Biochemist: The target is an Ltp family lipoprotein from the Terrabacteria group, possibly just one domain: MANLPTEYKSALNKAYAYSEKMAMSKMGLYNQLTSEYGEKFSPEAAQYAIDNVKADWNSNTLIKARKYQDSMSMSPEAIRDQLTSEYGEKFTQEEADYAIQNLN

The starting antibody Fv is: VH: QVQLVQSGAEVKKPGASVKVSCKASGYTFTDYATNWVRQAPGQGLEWMGWINIRRGDTNYAQKVQGRVTMTADTSTSTAYMDLRSLRSDDTAVYYCARSDFGAGRPPNYGFDVWGQGTTVTVSS VL: DIVMTQTPLSLSVTPGQPASISCKSSQSLLPKSRLLNLYWYLQKPGQPPQLLIYEGVMRFSGVPDRFSGSGSGTDFTLKISRVEAEDVGIYYCMQLKKGRYTFGQGTKVEIK

In silico complex, binder last:
Amino acid sequence: MANLPTEYKSALNKAYAYSEKMAMSKMGLYNQLTSEYGEKFSPEAAQYAIDNVKADWNSNTLIKARKYQDSMSMSPEAIRDQLTSEYGEKFTQEEADYAIQNLN
Amino acid sequence: QVQLVQSGAEVKKPGASVKVSCKASGYTFTDYATNWVRQAPGQGLEWMGWINIRRGDTNYAQKVQGRVTMTADTSTSTAYMDLRSLRSDDTAVYYCARSDFGAGRPPNYGFDVWGQGTTVTVSS
Amino acid sequence: DIVMTQTPLSLSVTPGQPASISCKSSQSLLPKSRLLNLYWYLQKPGQPPQLLIYEGVMRFSGVPDRFSGSGSGTDFTLKISRVEAEDVGIYYCMQLKKGRYTFGQGTKVEIK
């Protein structure tokens, strides 16, 4: 059994932290793990982390939907766009459907 | 490098207008909102408003509503703040700062990058 | 608009000792989500503000672990476990609600 590189373990630990504390989507985690103002992990370490992190993506999507509603007074339709946008949260359409159905 | 570079200092008389520029570099300008924050001499920070660069919509602080216009030019990656009918108590350092939340980018850092500030002096 | 009140307004600290800055909002900031829209900034002398803490508790990139944020509802706290000379400046809390930001009035931290 091969040992994981330390960078991979660190990336996975950060993926758990961001997922749990910030309610990020899977692809949002990848961006945070690789980004200049984020964690600056290698693409390989970040990919390993998002492939192995165990998170409730539907719960995270709903938490984010509620944040947008509270913070910006956005309508459910605007929130759906924000949740799935390539320039936004990058949740899947299925995750956004769950969030909107359970909003409020 | 991600940075915001602002226009130079301005000296104005009461009743005039000032337009401060804020040039963005090192990031996709349309992916963020730009905020304007001012600080009078010896005073705290005061948020003036934001512009969502992609959508073009704005939100202004109540204290400056009606006197301020925030705009952006995406072809030059430059945001502008135009403050009209200047008074002596508008004397301040004016900062631009980007934010990710109002533009829909996680993780919502708040104001993670700030310009260097532009001193505006309003005196007779 | 929501008013953010900081206490103390000025703090003189012996190097190596802890410091604590309080920020209180005029309305509850209790989110419908568990994600706070509360931020802490440091403005060092002659510089623009810099981000320290986002979402009430998260340290921004490069911020030392001696800084920590906590609180909920109307009461929020920034703690510095051991103040260093480089920590001198004015600390501001900031909130976001209904698309509008407001800052606290600032807390000046000096070294004795």
């Amino acid at each position: 059994m091969a040992n994981l590189p330390t960078e991979y373990k660190s990336a996975l630990n950060k993926a758990y932290a961001y997922s749990e504390k910030m309610a990020m989507s899977k692809m949002g985690l990848y961006n945070q793990l690789t980004s200049e103002y984020g964690e600056k992990f290698s693409p390989e370490a970040a990919q390993y982390a998002i492939d192995n992190v165990k998170a409730d993506w539907n719960s995270n999507t709903l938490i984010k939907a509620r944040k947008y509603q509270d913070s910006m007074s956005m309508s459910p339709e605007a929130i759906r766009d924000q949740l799935t946008s390539e320039y936004g949260e990058k949740f899947t359409q299925e995750e956004a459907d769950y969030a909107i159905q359970n909003l409020n | 490098q991600v940075q915001l570079v602002q226009s130079g200092a301005e000296v104005k008389k009461p009743g005039a207008s000032v337009k401060v520029s804020c040039k963005a570099s090192g990031y996709t300008f349309t992916d963020y909102a730009t905020n304007w924050v001012r600080q009078a001499p010896g005073q705290g920070l005061e948020w003036m408003g934001w512009i969502n660069i992609r959508r073009g919509d704005t939100n202004y602080a109540q204290k400056v509503q009606g006197r301020v216009t925030m705009t952006a030019d995406t072809s030059t990656s430059t945001a502008y703040m135009d403050l009209r009918s200047l008074r002596s108590d508008d004397t301040a350092v004016y900062y631009c700062a980007r934010s990710d939340f109002g533009a829909g980018r996680p993780p919502n850092y708040g104001f993670d990058v700030w310009g260097q500030g532009t001193t505006v002096t309003v005196s007779s | 608009d929501i008013v953010m009140t900081q206490t103390p307004l000025s703090l003189s600290v012996t190097p190596g000792q802890p410091a604590s800055i309080s920020c209180k909002s005029s309305q509850s900031l209790l989110p419908k989500s568990r994600l706070l829209n509360l931020y802490w900034y440091l403005q060092k002398p002659g510089q623009p503000p810099q981000l320290l803490i986002y979402e009430g508790v998260m340290r921004f990139s490069g911020v030392p672990d001696r800084f920590s944020g906590s609180g909920s509802g109307t009461d929020f706290t920034l703690k510095i476990s051991r103040v260093e000379a480089e920590d001198v400046g004015i600390y501001y809390c900031m909130q976001l609600k209904k698309g509008r930001y407001t800052f606290g009035q600032g807390t000046k931290v000096e070294i004795k």

Where do they meet?

Structural biologist: The light chain covers target Met22 and the helix carrying Lys67 and Ser71. Heavy-chain CDR-H3 reaches that helix too, along with target Gln32, Tyr37 and the loop around Gly88. Numbering runs sequentially along each chain, not by an antibody scheme. All structures and binding outcomes here are computed and would need testing by experiment.

Biochemist: The first round puts valine in place of heavy-chain Arg105, arginine in place of light-chain Pro31 and glutamine in place of light-chain Asn37. What happens?

Structural biologist: It is a far poorer predicted binder, so the start remains our incumbent, the best design so far. Light-chain Asn37 hydrogen-bonds to target Ser71, and a longer amide might miss that partner, but the variant has no reliable placement to check.

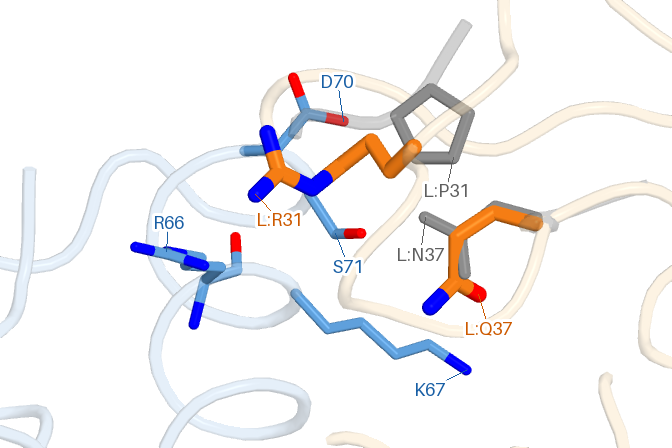
Light-chain Arg31 and Gln37 overlaid on the earlier pose near target Asp70 and Ser71, with old side chains gray, new ones orange and target residues blue. Each close-up shows one of several predicted models, with close polar atoms joined by dashes; the discussion ignores those that don't recur across predictions.

Biochemist: What about leucine in place of heavy-chain Arg105, asparagine in place of light-chain Arg34 and valine in place of light-chain Leu35?

Structural biologist: They are predicted to diminish binding sharply. In CDR-L1, Arg34 bonds to target Glu20's backbone, and Leu35 nestles among target Met22, Ile63, Lys64 and Lys67. Shorter replacements may not reach, though their contacts are uncertain.

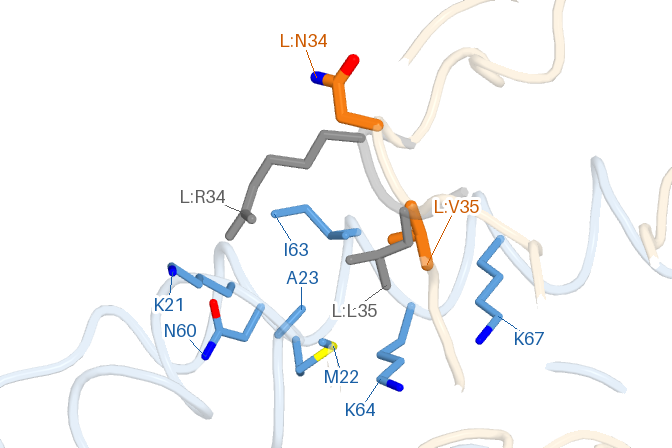
Light-chain Val35 and Asn34 with target Met22, Ile63 and Lys67.

Biochemist: And arginine in place of light-chain Lys32?

Structural biologist: That is a better predicted binder and becomes the incumbent. The CDR-L1 lysine only grazes the target. Arginine makes a salt bridge with target Asp70 and hydrogen-bonds to target Gln69 and the Leu103 backbone. Its broad guanidinium group probably gains enough from these bonds to offset lying against positively charged target Arg66.

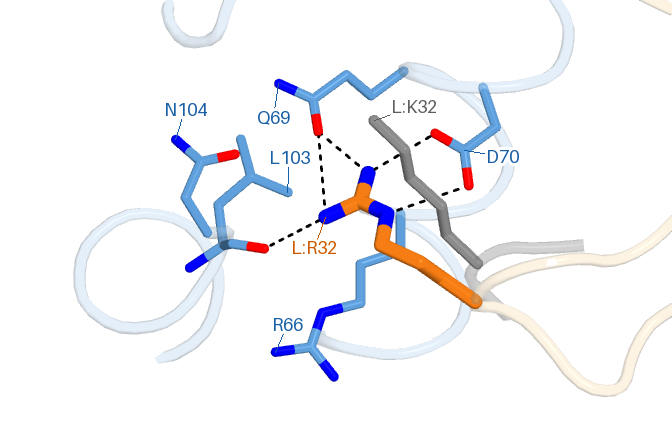
Light-chain Arg32 with target Arg66, Gln69, Asp70 and Leu103.

Biochemist: Lysine in place of heavy-chain Arg54, with proline in place of both heavy-chain Gly104 and light-chain Phe60?

Structural biologist: A much poorer predicted binder, with no dependable pose. The incumbent's heavy-chain Gly104 backbone hydrogen-bonds to target Tyr68. Rigid proline could distort CDR-H3 there, though the other changes may also disturb packing on target Tyr87 and Tyr37.

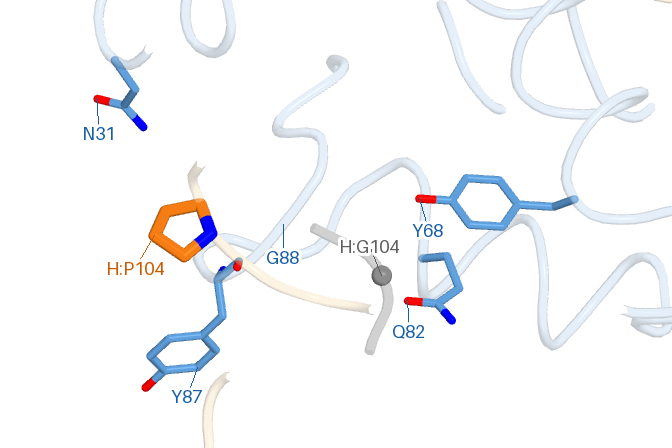
Heavy-chain Pro104 overlaid on the earlier pose near target Tyr68 and Gln82.

Biochemist: In the light chain, tyrosine in place of Leu35, serine in place of Met58 and glycine in place of Ser61?

Structural biologist: These are predicted to diminish binding greatly. Tyrosine may crowd the leucine's niche, while the smaller CDR-L2 residues could give up packing against target Tyr18, Met22 and Tyr37. The new arrangement is unresolved.

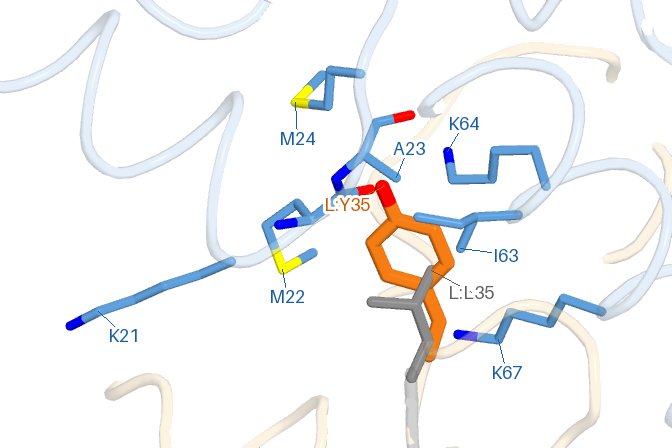
Light-chain Tyr35 overlaid on the earlier pose near target Met22 and Ile63.

Biochemist: Lysine in place of heavy-chain Arg54, proline in place of heavy-chain Gly102 and leucine in place of light-chain Arg32?

Structural biologist: The result is a far poorer predicted binder that cannot be placed reliably. Leucine cannot reproduce arginine's polar bonds around target Asp70, although the heavy-chain changes may contribute.

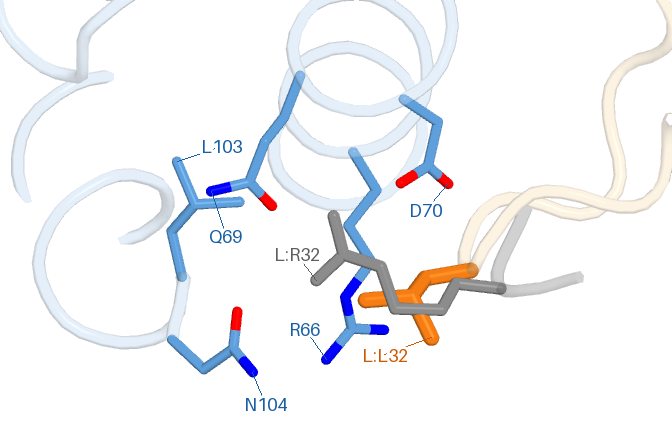
Light-chain Leu32 with target Gln69 and Asp70.

Biochemist: How about phenylalanine in place of heavy-chain Arg54, tyrosine in place of heavy-chain Phe101 and tryptophan in place of light-chain Ser33?

Structural biologist: Predicted binding diminishes steeply. Heavy-chain Phe101 and light-chain Ser33 both lie against target Lys67, so extra bulk might crowd that helix. No trustworthy pose confirms this.

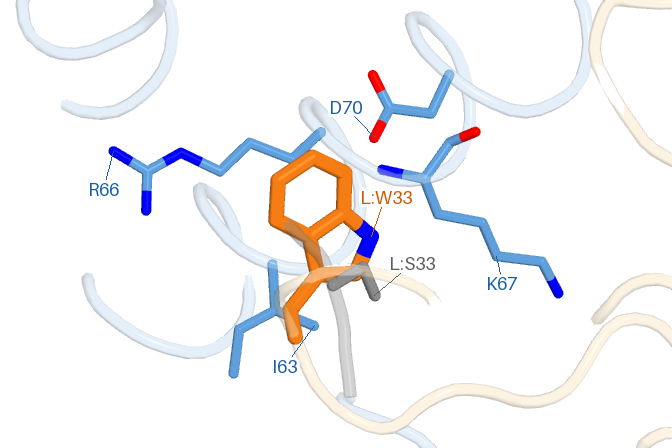
Light-chain Trp33 with target Arg66 and Lys67.

Biochemist: Serine in place of heavy-chain Arg55, histidine in place of heavy-chain Pro107 and isoleucine in place of light-chain Leu35?

Structural biologist: Again a much poorer predicted binder, its contacts unclear. The proline rests on target Gln32 and may brace CDR-H3, while isoleucine's different branching may suit the leucine's niche less well.

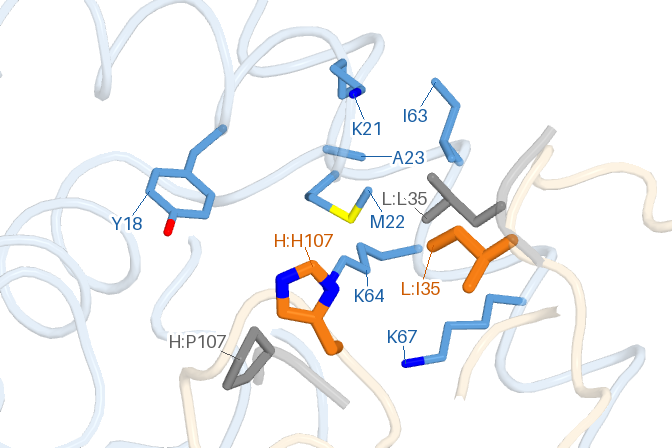
Light-chain Ile35 and heavy-chain His107 with target Met22 and Lys67.

Biochemist: Tyrosine in place of heavy-chain Pro106, glutamate in place of heavy-chain Tyr109 and asparagine in place of light-chain Ser33?

Structural biologist: This round is predicted to diminish binding severely. Heavy-chain Pro106 fits against target Met24, Gly88 and Glu89, and heavy-chain Tyr109 bonds to target Gln32 and the Tyr37 backbone. Both patches could suffer, but no convincing pose emerges.

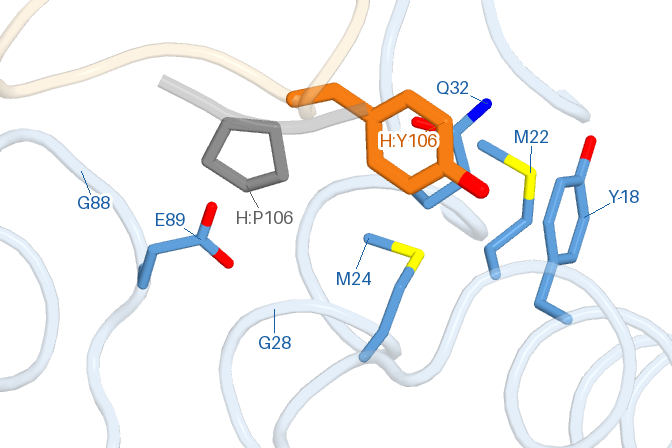
Heavy-chain Tyr106 overlaid on the earlier pose near target Met24 and Glu89.

Biochemist: Arginine in place of heavy-chain Asn108?

Structural biologist: That alone makes a far poorer predicted binder, without a reliable pose. The CDR-H3 asparagine just brushes target Lys67, so a long, positive side chain might bring crowding or repulsion.

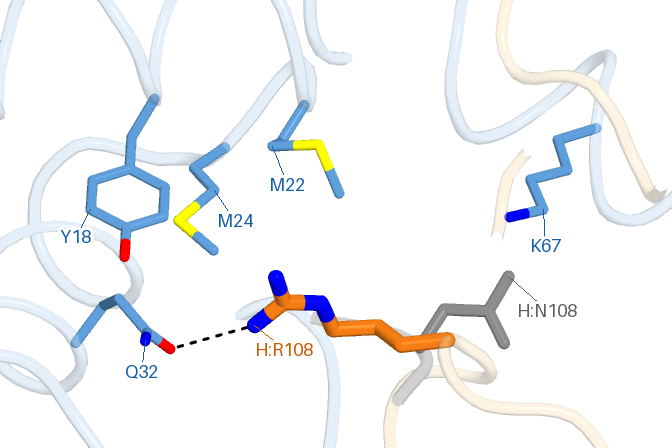
Heavy-chain Arg108 with target Met22 and Lys67.

Biochemist: Tryptophan in place of heavy-chain Phe101?

Structural biologist: It is predicted to diminish binding. Phenylalanine touches target Lys67, Tyr68, Ser71 and Met72, whereas tryptophan keeps only Met72. The larger ring apparently seats less well in this design.

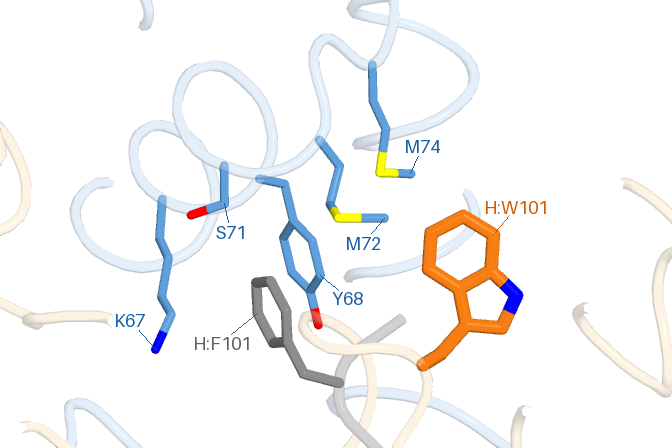
Heavy-chain Trp101 with target Tyr68 and Met72.

Biochemist: And histidine in place of light-chain Phe60?

Structural biologist: A poorer predicted binder. The more polar ring loses CDR-L2's phenylalanine contact with target Tyr37, and the antibody shifts. CDR-H3 gains contacts with target Tyr68 and Tyr87, but heavy-chain Phe101 leaves target Lys67, Tyr68 and Ser71, seemingly an unfavorable trade.

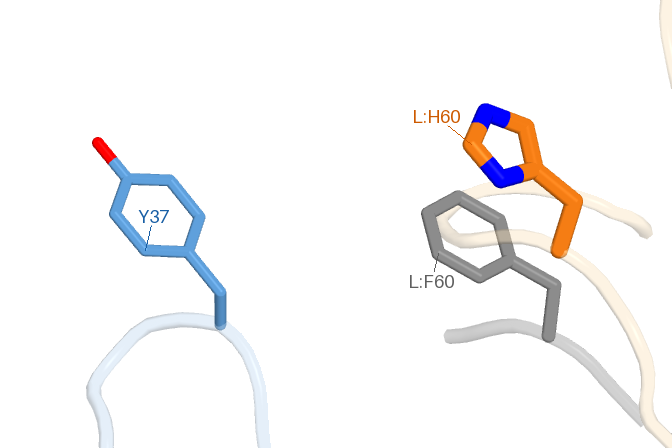
Light-chain His60 with target Tyr37.

Biochemist: Tyrosine in place of heavy-chain Ala33, with leucine in place of both heavy-chain Ala103 and light-chain Lys97?

Structural biologist: Together they are predicted to boost binding, and all join the incumbent. CDR-H1 Tyr33 reaches target Met72, where alanine has no lasting contact. CDR-L3 Leu97 settles against target Asp70, which lysine only skims, while heavy-chain Leu103 stays peripheral.

Elsewhere, heavy-chain Arg105 gains bonds to the backbone of target Glu86 and Tyr87, and light-chain Leu30 meets target Lys67. Heavy-chain Tyr109 loses its hydrogen bonds, and heavy-chain Gly104 its bond to target Tyr68. Added packing may explain the gain, but no single change can be credited.

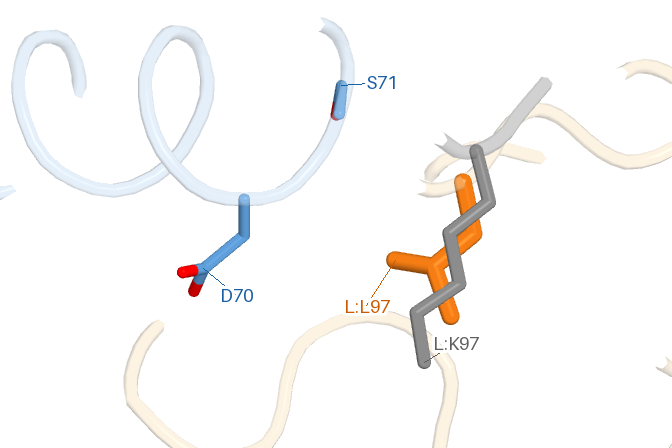
Light-chain Leu97 with target Asp70 and Ser71.

Biochemist: Glutamate in place of heavy-chain Gly104, asparagine in place of heavy-chain Pro107 and threonine in place of light-chain Glu55?

Structural biologist: That is a far poorer predicted binder, with uncertain placement. Threonine cannot keep glutamate's salt bridge to target Lys67. Replacing glycine and proline might also reshape CDR-H3 where it meets target Gln82, Met22 and Gln32.

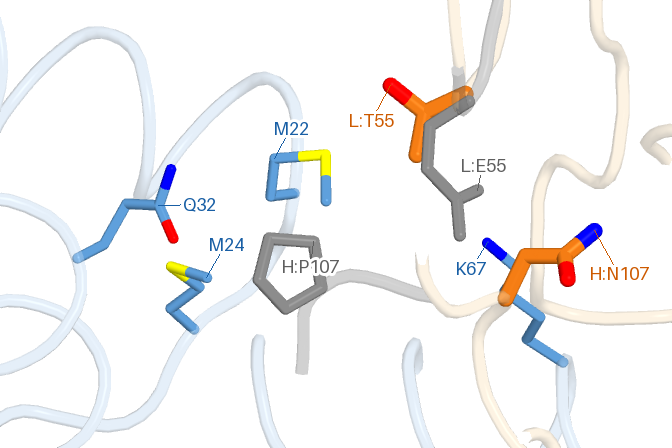
Heavy-chain Asn107 and light-chain Thr55 overlaid on the earlier pose near target Met22 and Lys67.

Biochemist: Arginine in place of light-chain Lys98?

Structural biologist: Predicted binding is essentially unchanged, so the incumbent stays. Either CDR-L3 residue bonds backbone to backbone with target Asp70 and Ser71, which probably explains the tolerance.

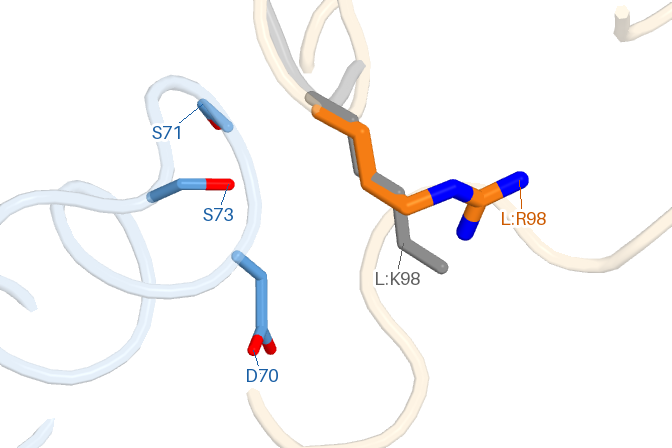
Light-chain Arg98 with target Asp70 and Ser71.

Biochemist: Tryptophan in place of heavy-chain Phe101, aspartate in place of light-chain Leu30 and alanine in place of light-chain Ser61?

Structural biologist: They are predicted to diminish binding greatly. Tryptophan keeps phenylalanine's contacts this time, and alanine gains target Tyr37, but aspartate loses leucine's packing on target Lys67. Despite some gains elsewhere, heavy-chain Gly104 and Arg105 and light-chain Arg32 lose hydrogen bonds. These losses may contribute, without clearly explaining so large a drop.

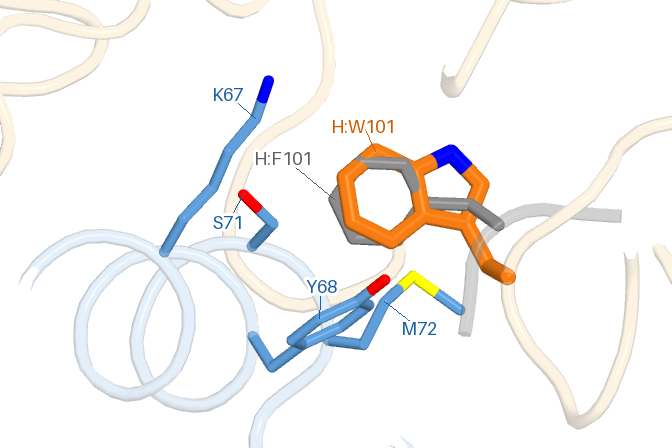
Heavy-chain Trp101 with target Lys67, Tyr68, Ser71 and Met72.

Biochemist: Which design is best overall?

Structural biologist: The one carrying heavy-chain Tyr33 and Leu103 with light-chain Arg32 and Leu97: VH: QVQLVQSGAEVKKPGASVKVSCKASGYTFTDYYTNWVRQAPGQGLEWMGWINIRRGDTNYAQKVQGRVTMTADTSTSTAYMDLRSLRSDDTAVYYCARSDFGLGRPPNYGFDVWGQGTTVTVSS VL: DIVMTQTPLSLSVTPGQPASISCKSSQSLLPRSRLLNLYWYLQKPGQPPQLLIYEGVMRFSGVPDRFSGSGSGTDFTLKISRVEAEDVGIYYCMQLLKGRYTFGQGTKVEIK

It is a far better predicted binder than the start, with moderate confidence in its interface.

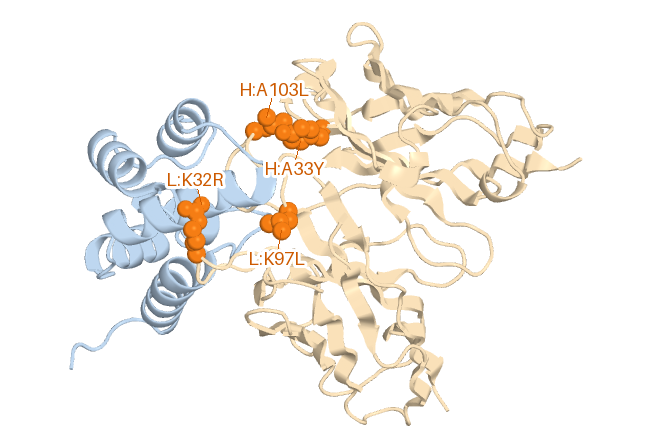
The final complex, with the target pale blue, the antibody pale orange and changed side chains as orange spheres.

Biochemist: So what does this target want?

Structural biologist: The predictions favor arginine at light-chain 32, bonding around target Asp70, and phenylalanine at heavy-chain 101 and light-chain 60. Single changes support those choices.

Less directly, they favor aromatic heavy-chain Tyr33 and Trp50 against target Met72, light-chain leucines at 30, 35 and 97 along the target's Lys67 helix, and acidic light-chain Glu55 paired with that lysine. Light-chain 98 binds through its backbone and accepts lysine or arginine.

They disfavor arginine at heavy-chain 108, and combinations that replace light-chain Leu35 or the CDR-H3 glycines and prolines facing the target.